The target was a GRAM domain-containing protein from Saprospirales: MDMHSLSPIFTTPASLWDGIRQLPGTLELWGQEVVFRFANFKDSHLDLVIPISEIEIAEEYLVFDLARNGLRIESKGGRYDLFVLEDVPRFKHALAKELARLDSKS

The starting binder was a 63-residue minibinder: SERRRRREAAIELLESILESGEPPEEVRFEGDEVVVRFGGREYRIAKEYLSPHILEYFRRLAQ

The two are predicted to dock like this:
């Protein structure tokens, strides 16, 4: 269903935090997954795909002692992914709506 | 420290691969290390320096 859509519900420039540096790309919200795509990389198998059904917590965090907007997404099994983007509350709100939609269907 | 320097070198390699826009030429796993062929050279990276997502990608390439 979601992979047949022509565009994501929401997309924004973002970086993936790998522990030392921010790797640039885009963060996309789809009907059943969150996708991070690395800038300019040709192999989509590197895309980070987080099924929304596996997300347990999405919360803001501080990056580098600054009040910059970080987004932490925790998934089943103790996995988490860290992103930096300009409007974390907007992305969180959109994601929370999709999470609530999927919970009502389970 | 030497550990910090090794970690920084591994991430510099990752950045070079991403900037090239193409996957490495070959990836194989040897014990606690990943051997990556990129730009005609081989690099050895301890698994502990790679995020789980990058490791999953490298495992896919090594198949």
């Amino acid at each position: 269903m979601d992979m047949h859509s022509l565009s994501p519900i929401f997309t924004t420039p973002a970086s993936l935090w790998d522990g030392i540096r921010q790797l640039p790309g885009t963060l996309e919200l789809w009907g059943q997954e969150v996708v991070f795509r690395f800038a300019n990389f040709k192999d989509s198998h590197l895309d980070l795909v987080i099924p929304i059904s596996e997300i347990e917590i999405a919360e803001e965090y501080l990056v580098f002692d600054l009040a910059r907007n970080g987004l932490r997404i925790e998934s089943k099994g103790g996995r988490y992914d860290l992103f930096v983007l300009e409007d974390v509350p907007r992305f969180k709100h959109a994601l929370a709506k999709e999470l609530a939609r999927l919970d009502s269907k389970s | 420290s030497e550990r910090r320097r090794r970690r920084e070198a591994a991430i510099e390699l990752l950045e070079s691969i991403l900037e090239s826009g193409e996957p490495p030429e070959e990836v194989r796993f040897e014990g606690d290390e990943v051997v990556v062929r990129f730009g005609g050279r081989e690099y050895r990276i301890a698994k502990e320096y790679l995020s789980p997502h990058i490791l999953e990608y490298f495992r896919r390439l090594a198949q």

The site on the target combined hydrophobic side chains, including Ile20, Leu23, Phe38, Phe41, Leu46 and Leu48, with the charges of Arg21, Lys42 and Asp43. The binder's first helix lay against target Ile20, Arg21, Leu23, Phe38 and Phe41, and the following loop met target Lys42. Its second helix covered target Phe41, Asp43, His45, Leu46 and Leu48.

All structures and effects on binding here were computed, resting on a model's assessment of the interface and not on measurement. Each design was made from the parent sequence, meaning the best one found up to that point.

The first design swapped His53 to Arg and Tyr57 to Phe, and was predicted to bind less tightly than the parent sequence. Both positions lay in the binder's second helix. His53 had hydrogen-bonded to the backbone of target Leu46 and rested against Leu46 and Leu48, while Tyr57 had hydrogen-bonded to target Asp43. The variant could not be placed reliably, so its contacts were unknown. Phe lacks the hydroxyl needed for the Asp43 bond, and Arg brings a long, charged chain toward the leucines, so either swap could have been responsible.

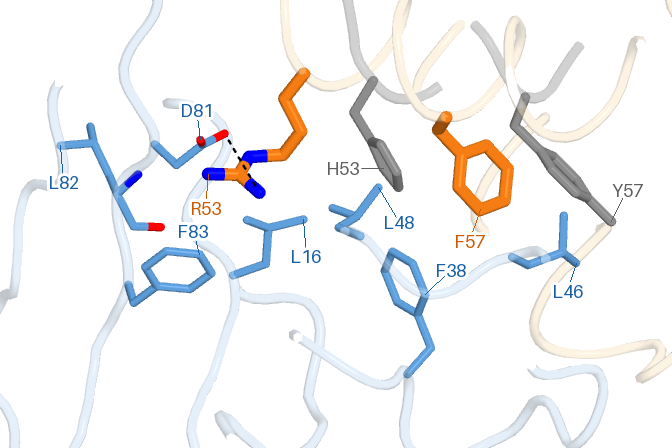
Binder His53 to Arg and Tyr57 to Phe are shown near target Phe38, Leu46 and Leu48, with old side chains gray, new ones orange and target residues blue. In every panel, a dashed line is a polar contact in that particular model; the description keeps to bonds found in a majority of the models.

When Tyr57 to Arg went into the binder alone, predicted affinity fell. Besides its hydrogen bond, the tyrosine had nestled among target Phe41, Asp43, His45 and Leu46. Arg could in principle pair with Asp43, but no dependable binding arrangement emerged, suggesting that a complementary charge could not stand in for the ring and its hydroxyl.

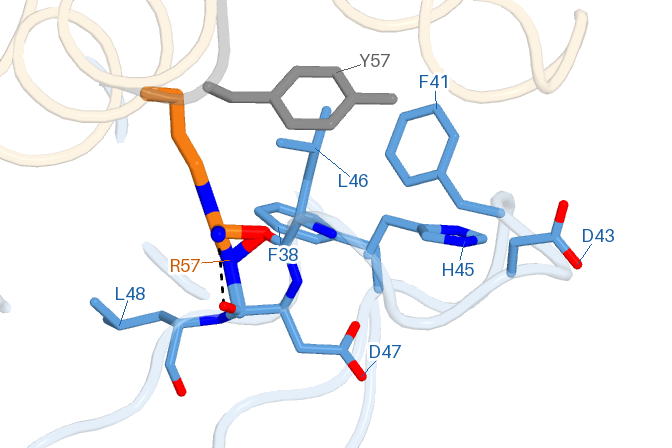
Binder Tyr57 to Arg is shown with target Phe41, Asp43, His45 and Leu46.

With Glu8 to Lys, Pro23 to Glu and Arg60 to Ser, the binder's modelled hold loosened, and its position on the target became uncertain. Glu8, in the first helix, had made no lasting contact. Pro23 had grazed target Phe41 and Asp43 from a loop, and Arg60 had leaned on target His45 from the second helix. Replacing a rigid proline with an acid near Asp43 may have hurt, as may shortening residue 60, but the effects could not be separated.

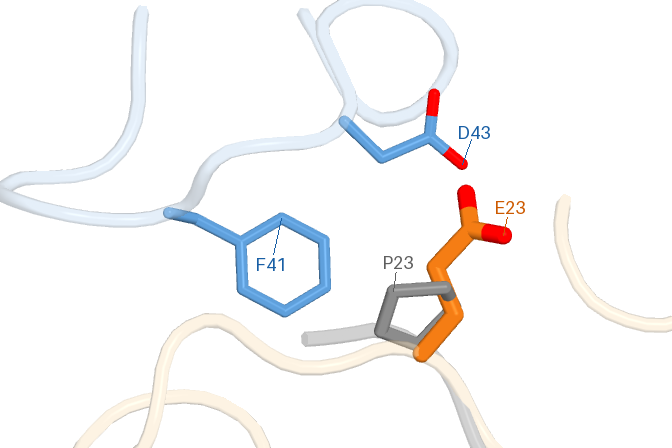
Binder Pro23 to Glu is overlaid on the parent's pose beside target Phe41 and Asp43.

The Ser51 to His variant was predicted to bind far more tightly, and it became the parent sequence. Serine in this binder loop had no consistent partner, whereas histidine reached target Leu16 and Asp18. The larger ring probably helped by covering surface that serine could not reach. Nearby, binder His53 and Ile54 gained contact with target Phe38, and binder Pro23 settled against target Phe41 as binder Ile17 lost touch with it.

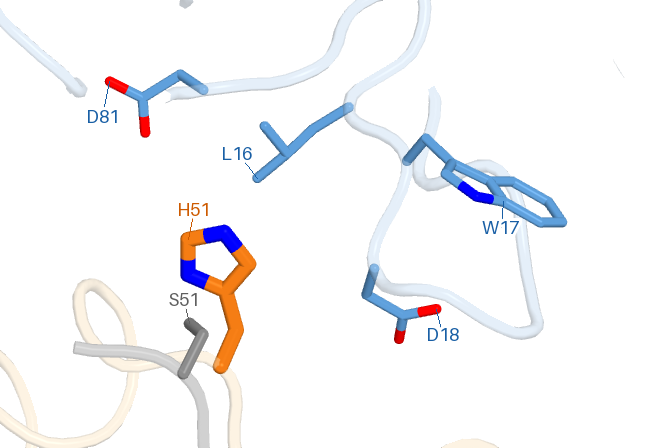
Binder Ser51 to His is shown with target Leu16, Trp17, Asp18 and Asp81.

Putting Tyr57 to Ser into the binder made predicted affinity fall sharply, and left no trustworthy model of the complex. Serine retains a hydroxyl, but it is probably too short to reach target Asp43 or fill the space among target Phe41, His45 and Leu46. As with Arg, a polar group alone did not seem to replace tyrosine.

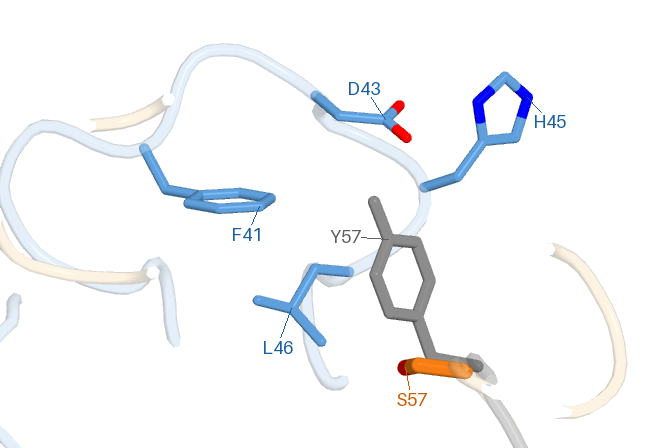
Binder Tyr57 to Ser is overlaid on the parent's pose among target Phe41, Asp43, His45 and Leu46.

With Leu14 to Val and Gly39 to Glu, the computed hold on the target tightened, and both swaps were carried forward. Binder Leu14, in the first helix, had only brushed target Leu23, and Val made no regular contact in this model. Binder loop position 39 had no steady partner before or after. The contacts did not explain the gain.

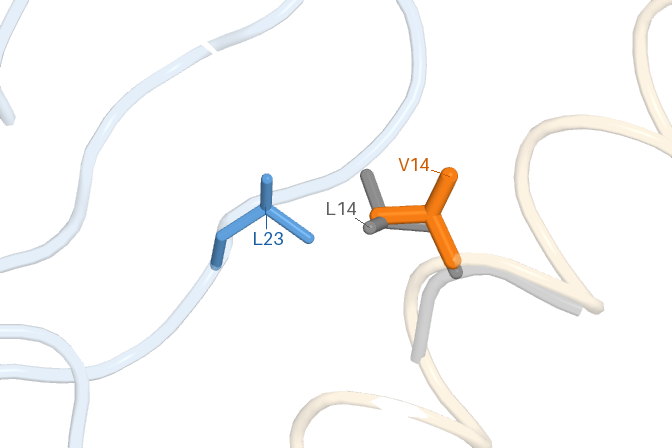
Binder Leu14 to Val is shown beside target Leu23.

The design carrying Arg7 to Gln and Ile54 to Val was expected to bind far less tightly than the parent sequence. Arg7, in the binder's first helix, had lain against target Ile20, and Ile54, in the second, against target Phe38. Both swaps shortened a side chain at a hydrophobic contact, since even arginine can pack through its carbon stem. Lost packing was a plausible cause, though the variant's placement was too uncertain to show it.

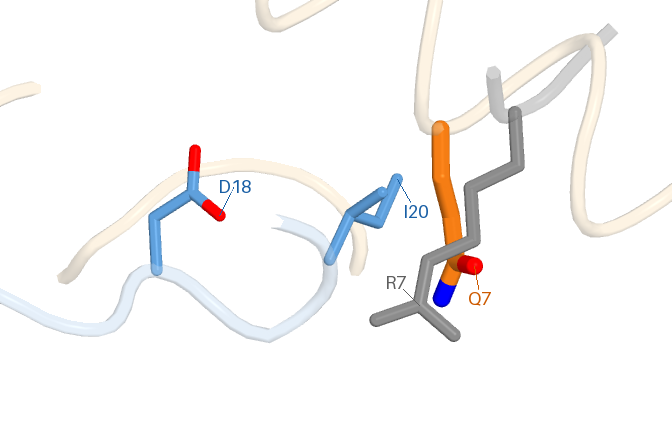
Binder Arg7 to Gln is shown with target Asp18 and Ile20.

When His53 to Asn was introduced by itself, predicted affinity dropped steeply. The binder's histidine had touched target Phe38, Leu46 and Leu48 while bonding to the Leu46 backbone. Asn can offer a similar hydrogen bond but has less surface for packing, which may have mattered in this parent sequence. The model found no convincing fit for the variant.

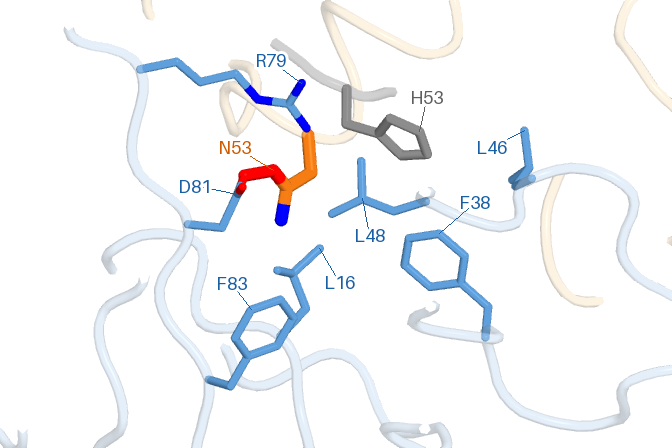
Binder His53 to Asn is shown near target Phe38, Leu46 and Leu48.

With Ile45 to Ala and Tyr49 to Phe, the binder's predicted grip strengthened, and the pair joined the parent sequence. Position 45 lay in the binder's third strand and position 49 in a loop, and neither engaged the target consistently before or after. An effect on the binder's own shape was possible, but the contacts offered no explanation.

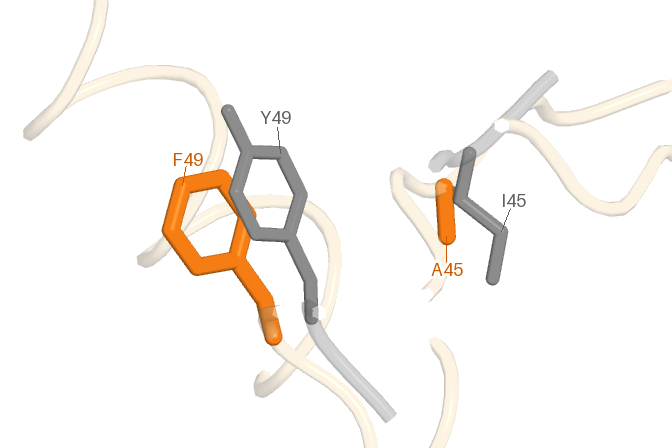
Binder Ile45 to Ala and Tyr49 to Phe are shown, with no target residue near enough to draw.

The variant with Gly21 to Phe and His53 to Trp was computed to bind much more weakly than the parent sequence, and had no well-defined place on the target. Binder Gly21 had made a backbone-to-backbone hydrogen bond with target Lys42. Glycine permits loop shapes that other residues resist, so Phe may have disturbed that bond. Trp may also have been too bulky for histidine's place beside target Phe38, Leu46 and Leu48.

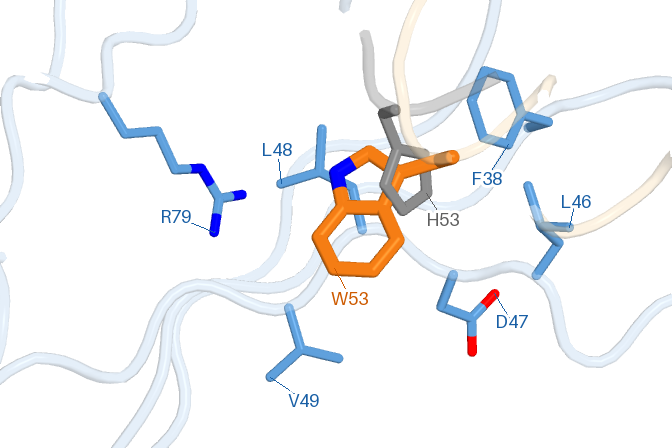
Binder His53 to Trp is shown with target Phe38, Leu46, Asp47 and Leu48.

When His51 to Ser and His53 to Phe entered the binder, modelled affinity fell a long way. The first swap removed the ring that had reached target Leu16 and Asp18. The second retained a ring, but one unable to hydrogen-bond to the backbone of target Leu46. No reliable complex was obtained. Reversing the earlier gain at position 51 could have accounted for much of the loss, so this design said little about Phe alone.

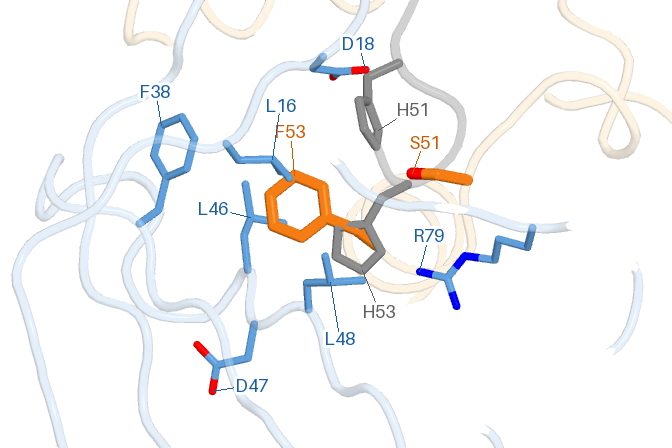
Binder His51 to Ser and His53 to Phe are shown near target Leu16, Asp18, Phe38, Leu46 and Leu48.

With Glu15 to Asp, Ile17 to Leu and His53 to Asn, the predicted hold tightened, and all three swaps were kept. In the binder's first helix, the shorter Asp15 preserved the salt bridge to target Arg21 while giving up packing against it, and Leu17 met target Phe41, a contact Ile17 had by then regained. Binder Asn53 kept the bond to the target Leu46 backbone and the contact with Leu48, but no longer packed against Phe38 or Leu46. Elsewhere, binder Val14 reached target Leu23 and binder His51 gained a hydrogen bond to target Asp81, while binder Leu18 and Pro23 came away from target Phe41.

His53 to Asn alone had been strongly unfavorable in the earlier prediction. Here it had two companion swaps and a parent sequence containing Ala45 and Phe49. Its effect therefore appeared to depend on context, and no single swap could take the credit.

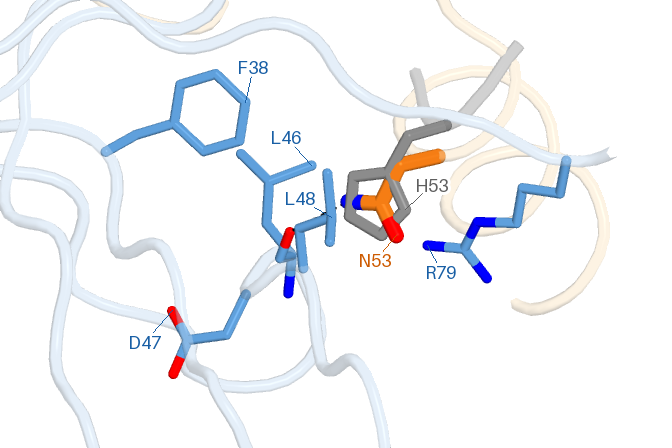
Binder His53 to Asn is shown with target Phe38, Leu46, Asp47, Leu48 and Arg79.

The design combining Asp15 to Glu, Leu17 to Ile and His51 to Val was predicted to bind far less tightly than the parent sequence, and could not be positioned with any certainty. The first two swaps restored residues that had previously met target Arg21 and Phe41. Val could not reproduce the histidine's bond to target Asp81, and might have covered Leu16 and Asp18 less well. However, the reversions also returned binder Asn53 to the company of Glu15 and Ile17, with which it had fared poorly, so Val was not the only suspect.

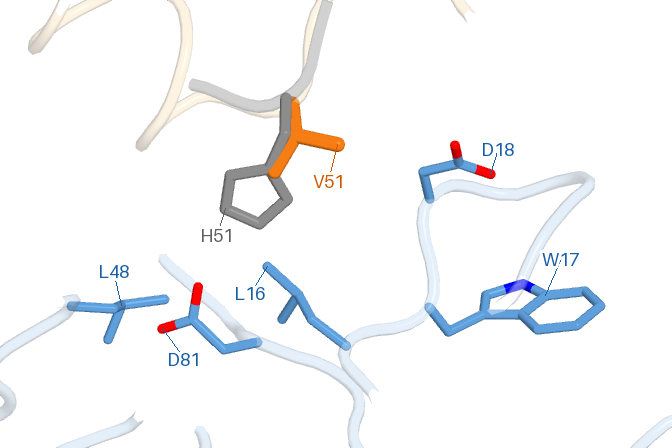
Binder His51 to Val is shown near target Leu16, Asp18 and Asp81.

When Ile54 to Met and Arg60 to Lys went into the second helix, predicted affinity held about level, and the parent sequence was retained. Met lay against target Leu46 where Ile had met Phe38, and Lys lost what had become a faint contact with target His45. Binder Leu18 and Glu19 gained backbone hydrogen bonds to target Asn40, and Leu18 returned to target Phe41. These gains and losses may have roughly cancelled.

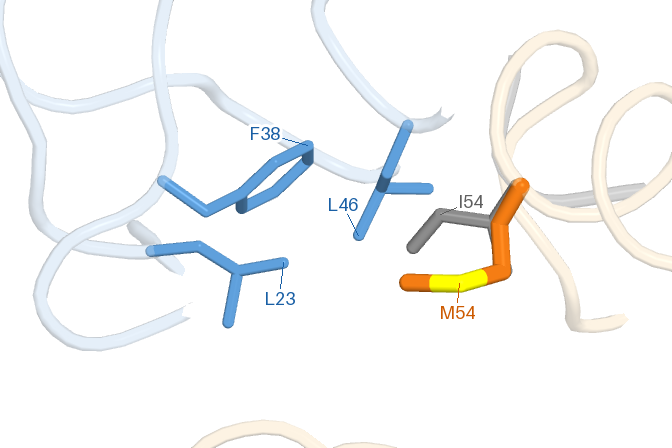
Binder Ile54 to Met is shown with target Leu23, Phe38 and Leu46.

With Val14 to Ile, Glu22 to Asp and Arg60 to His, the modelled hold loosened greatly, leaving no clear binding arrangement. Binder Val14 had rested on target Leu23, loop residue Glu22 had formed a salt bridge with target Lys42, and Arg60 had skimmed target His45. The first two swaps were chemically conservative, yet an extra carbon can crowd a contact and a missing one can leave a charge out of reach. Which swap mattered remained unresolved.

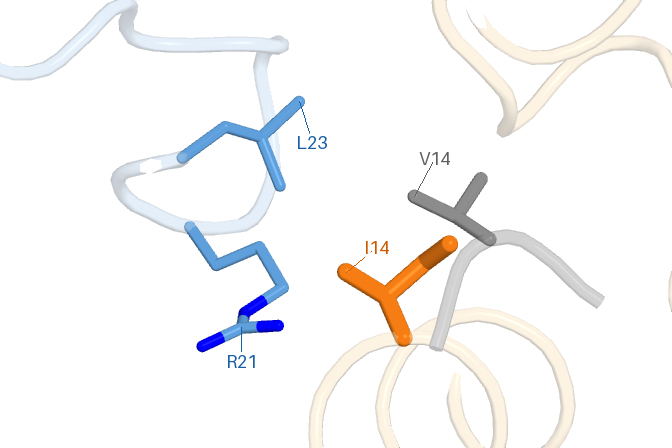
Binder Val14 to Ile is shown beside target Arg21 and Leu23.

The Ile11 to Glu variant was expected to bind less tightly than the parent sequence. From the binder's first helix, Glu still touched target Ile20 and Arg21 and added a backbone hydrogen bond with Arg21, while binder Leu18 regained target Phe41. No salt bridge appeared between the new acid and Arg21. The cost of putting a charge beside hydrophobic Ile20 probably outweighed the added contacts.

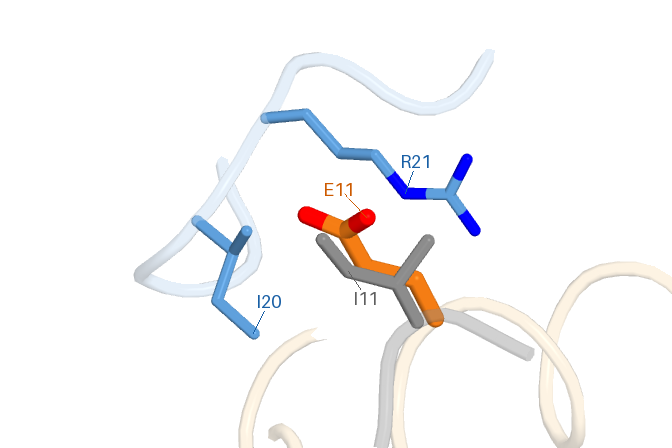
Binder Ile11 to Glu is shown with target Ile20 and Arg21.

The best design overall was the one that introduced Asp15, Leu17 and Asn53 together, having inherited His51, Val14, Glu39, Ala45 and Phe49. It was predicted to bind far better than the starting binder, and its interface was modelled with confidence. Its sequence was: SERRRRREAAIELVDSLLESGEPPEEVRFEGDEVVVRFEGREYRAAKEFLHPNILEYFRRLAQ

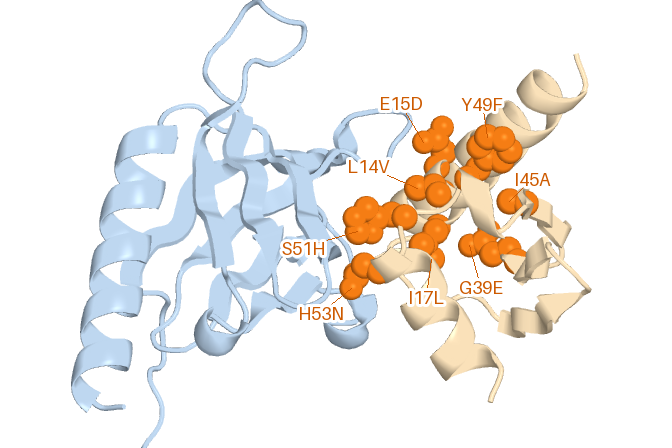
The whole final complex is shown with the target pale blue, the binder pale orange and side chains that differ from the start as orange spheres.

Taken together, the predictions most clearly favored histidine at binder position 51, reaching target Leu16, Asp18 and Asp81, and tyrosine at 57, lying among target Phe41, His45 and Leu46 and bonding to Asp43. At position 53 they favored a modestly sized polar side chain that bonded to the target Leu46 backbone: His, or Asn in the final sequence context. The preferred model also placed hydrophobic binder residues on hydrophobic target surface, with Ile11 and, by then, Phe49 on target Ile20, Val14 and Leu18 on target Leu23, Leu17 on target Phe41, and Leu18 and Ile54 on target Phe38. Binder Arg7 added packing on target Ile20, acids at binder positions 15 and 22 paired with target Arg21 and Lys42, and binder Gly21 bonded to the Lys42 backbone, although these four positions were never tested singly. The predictions argued against Arg or Ser at 57, an acid at 11 and giving up the histidine at 51. Less directly, because other swaps came with them, they also disfavored Arg, Phe or Trp at 53.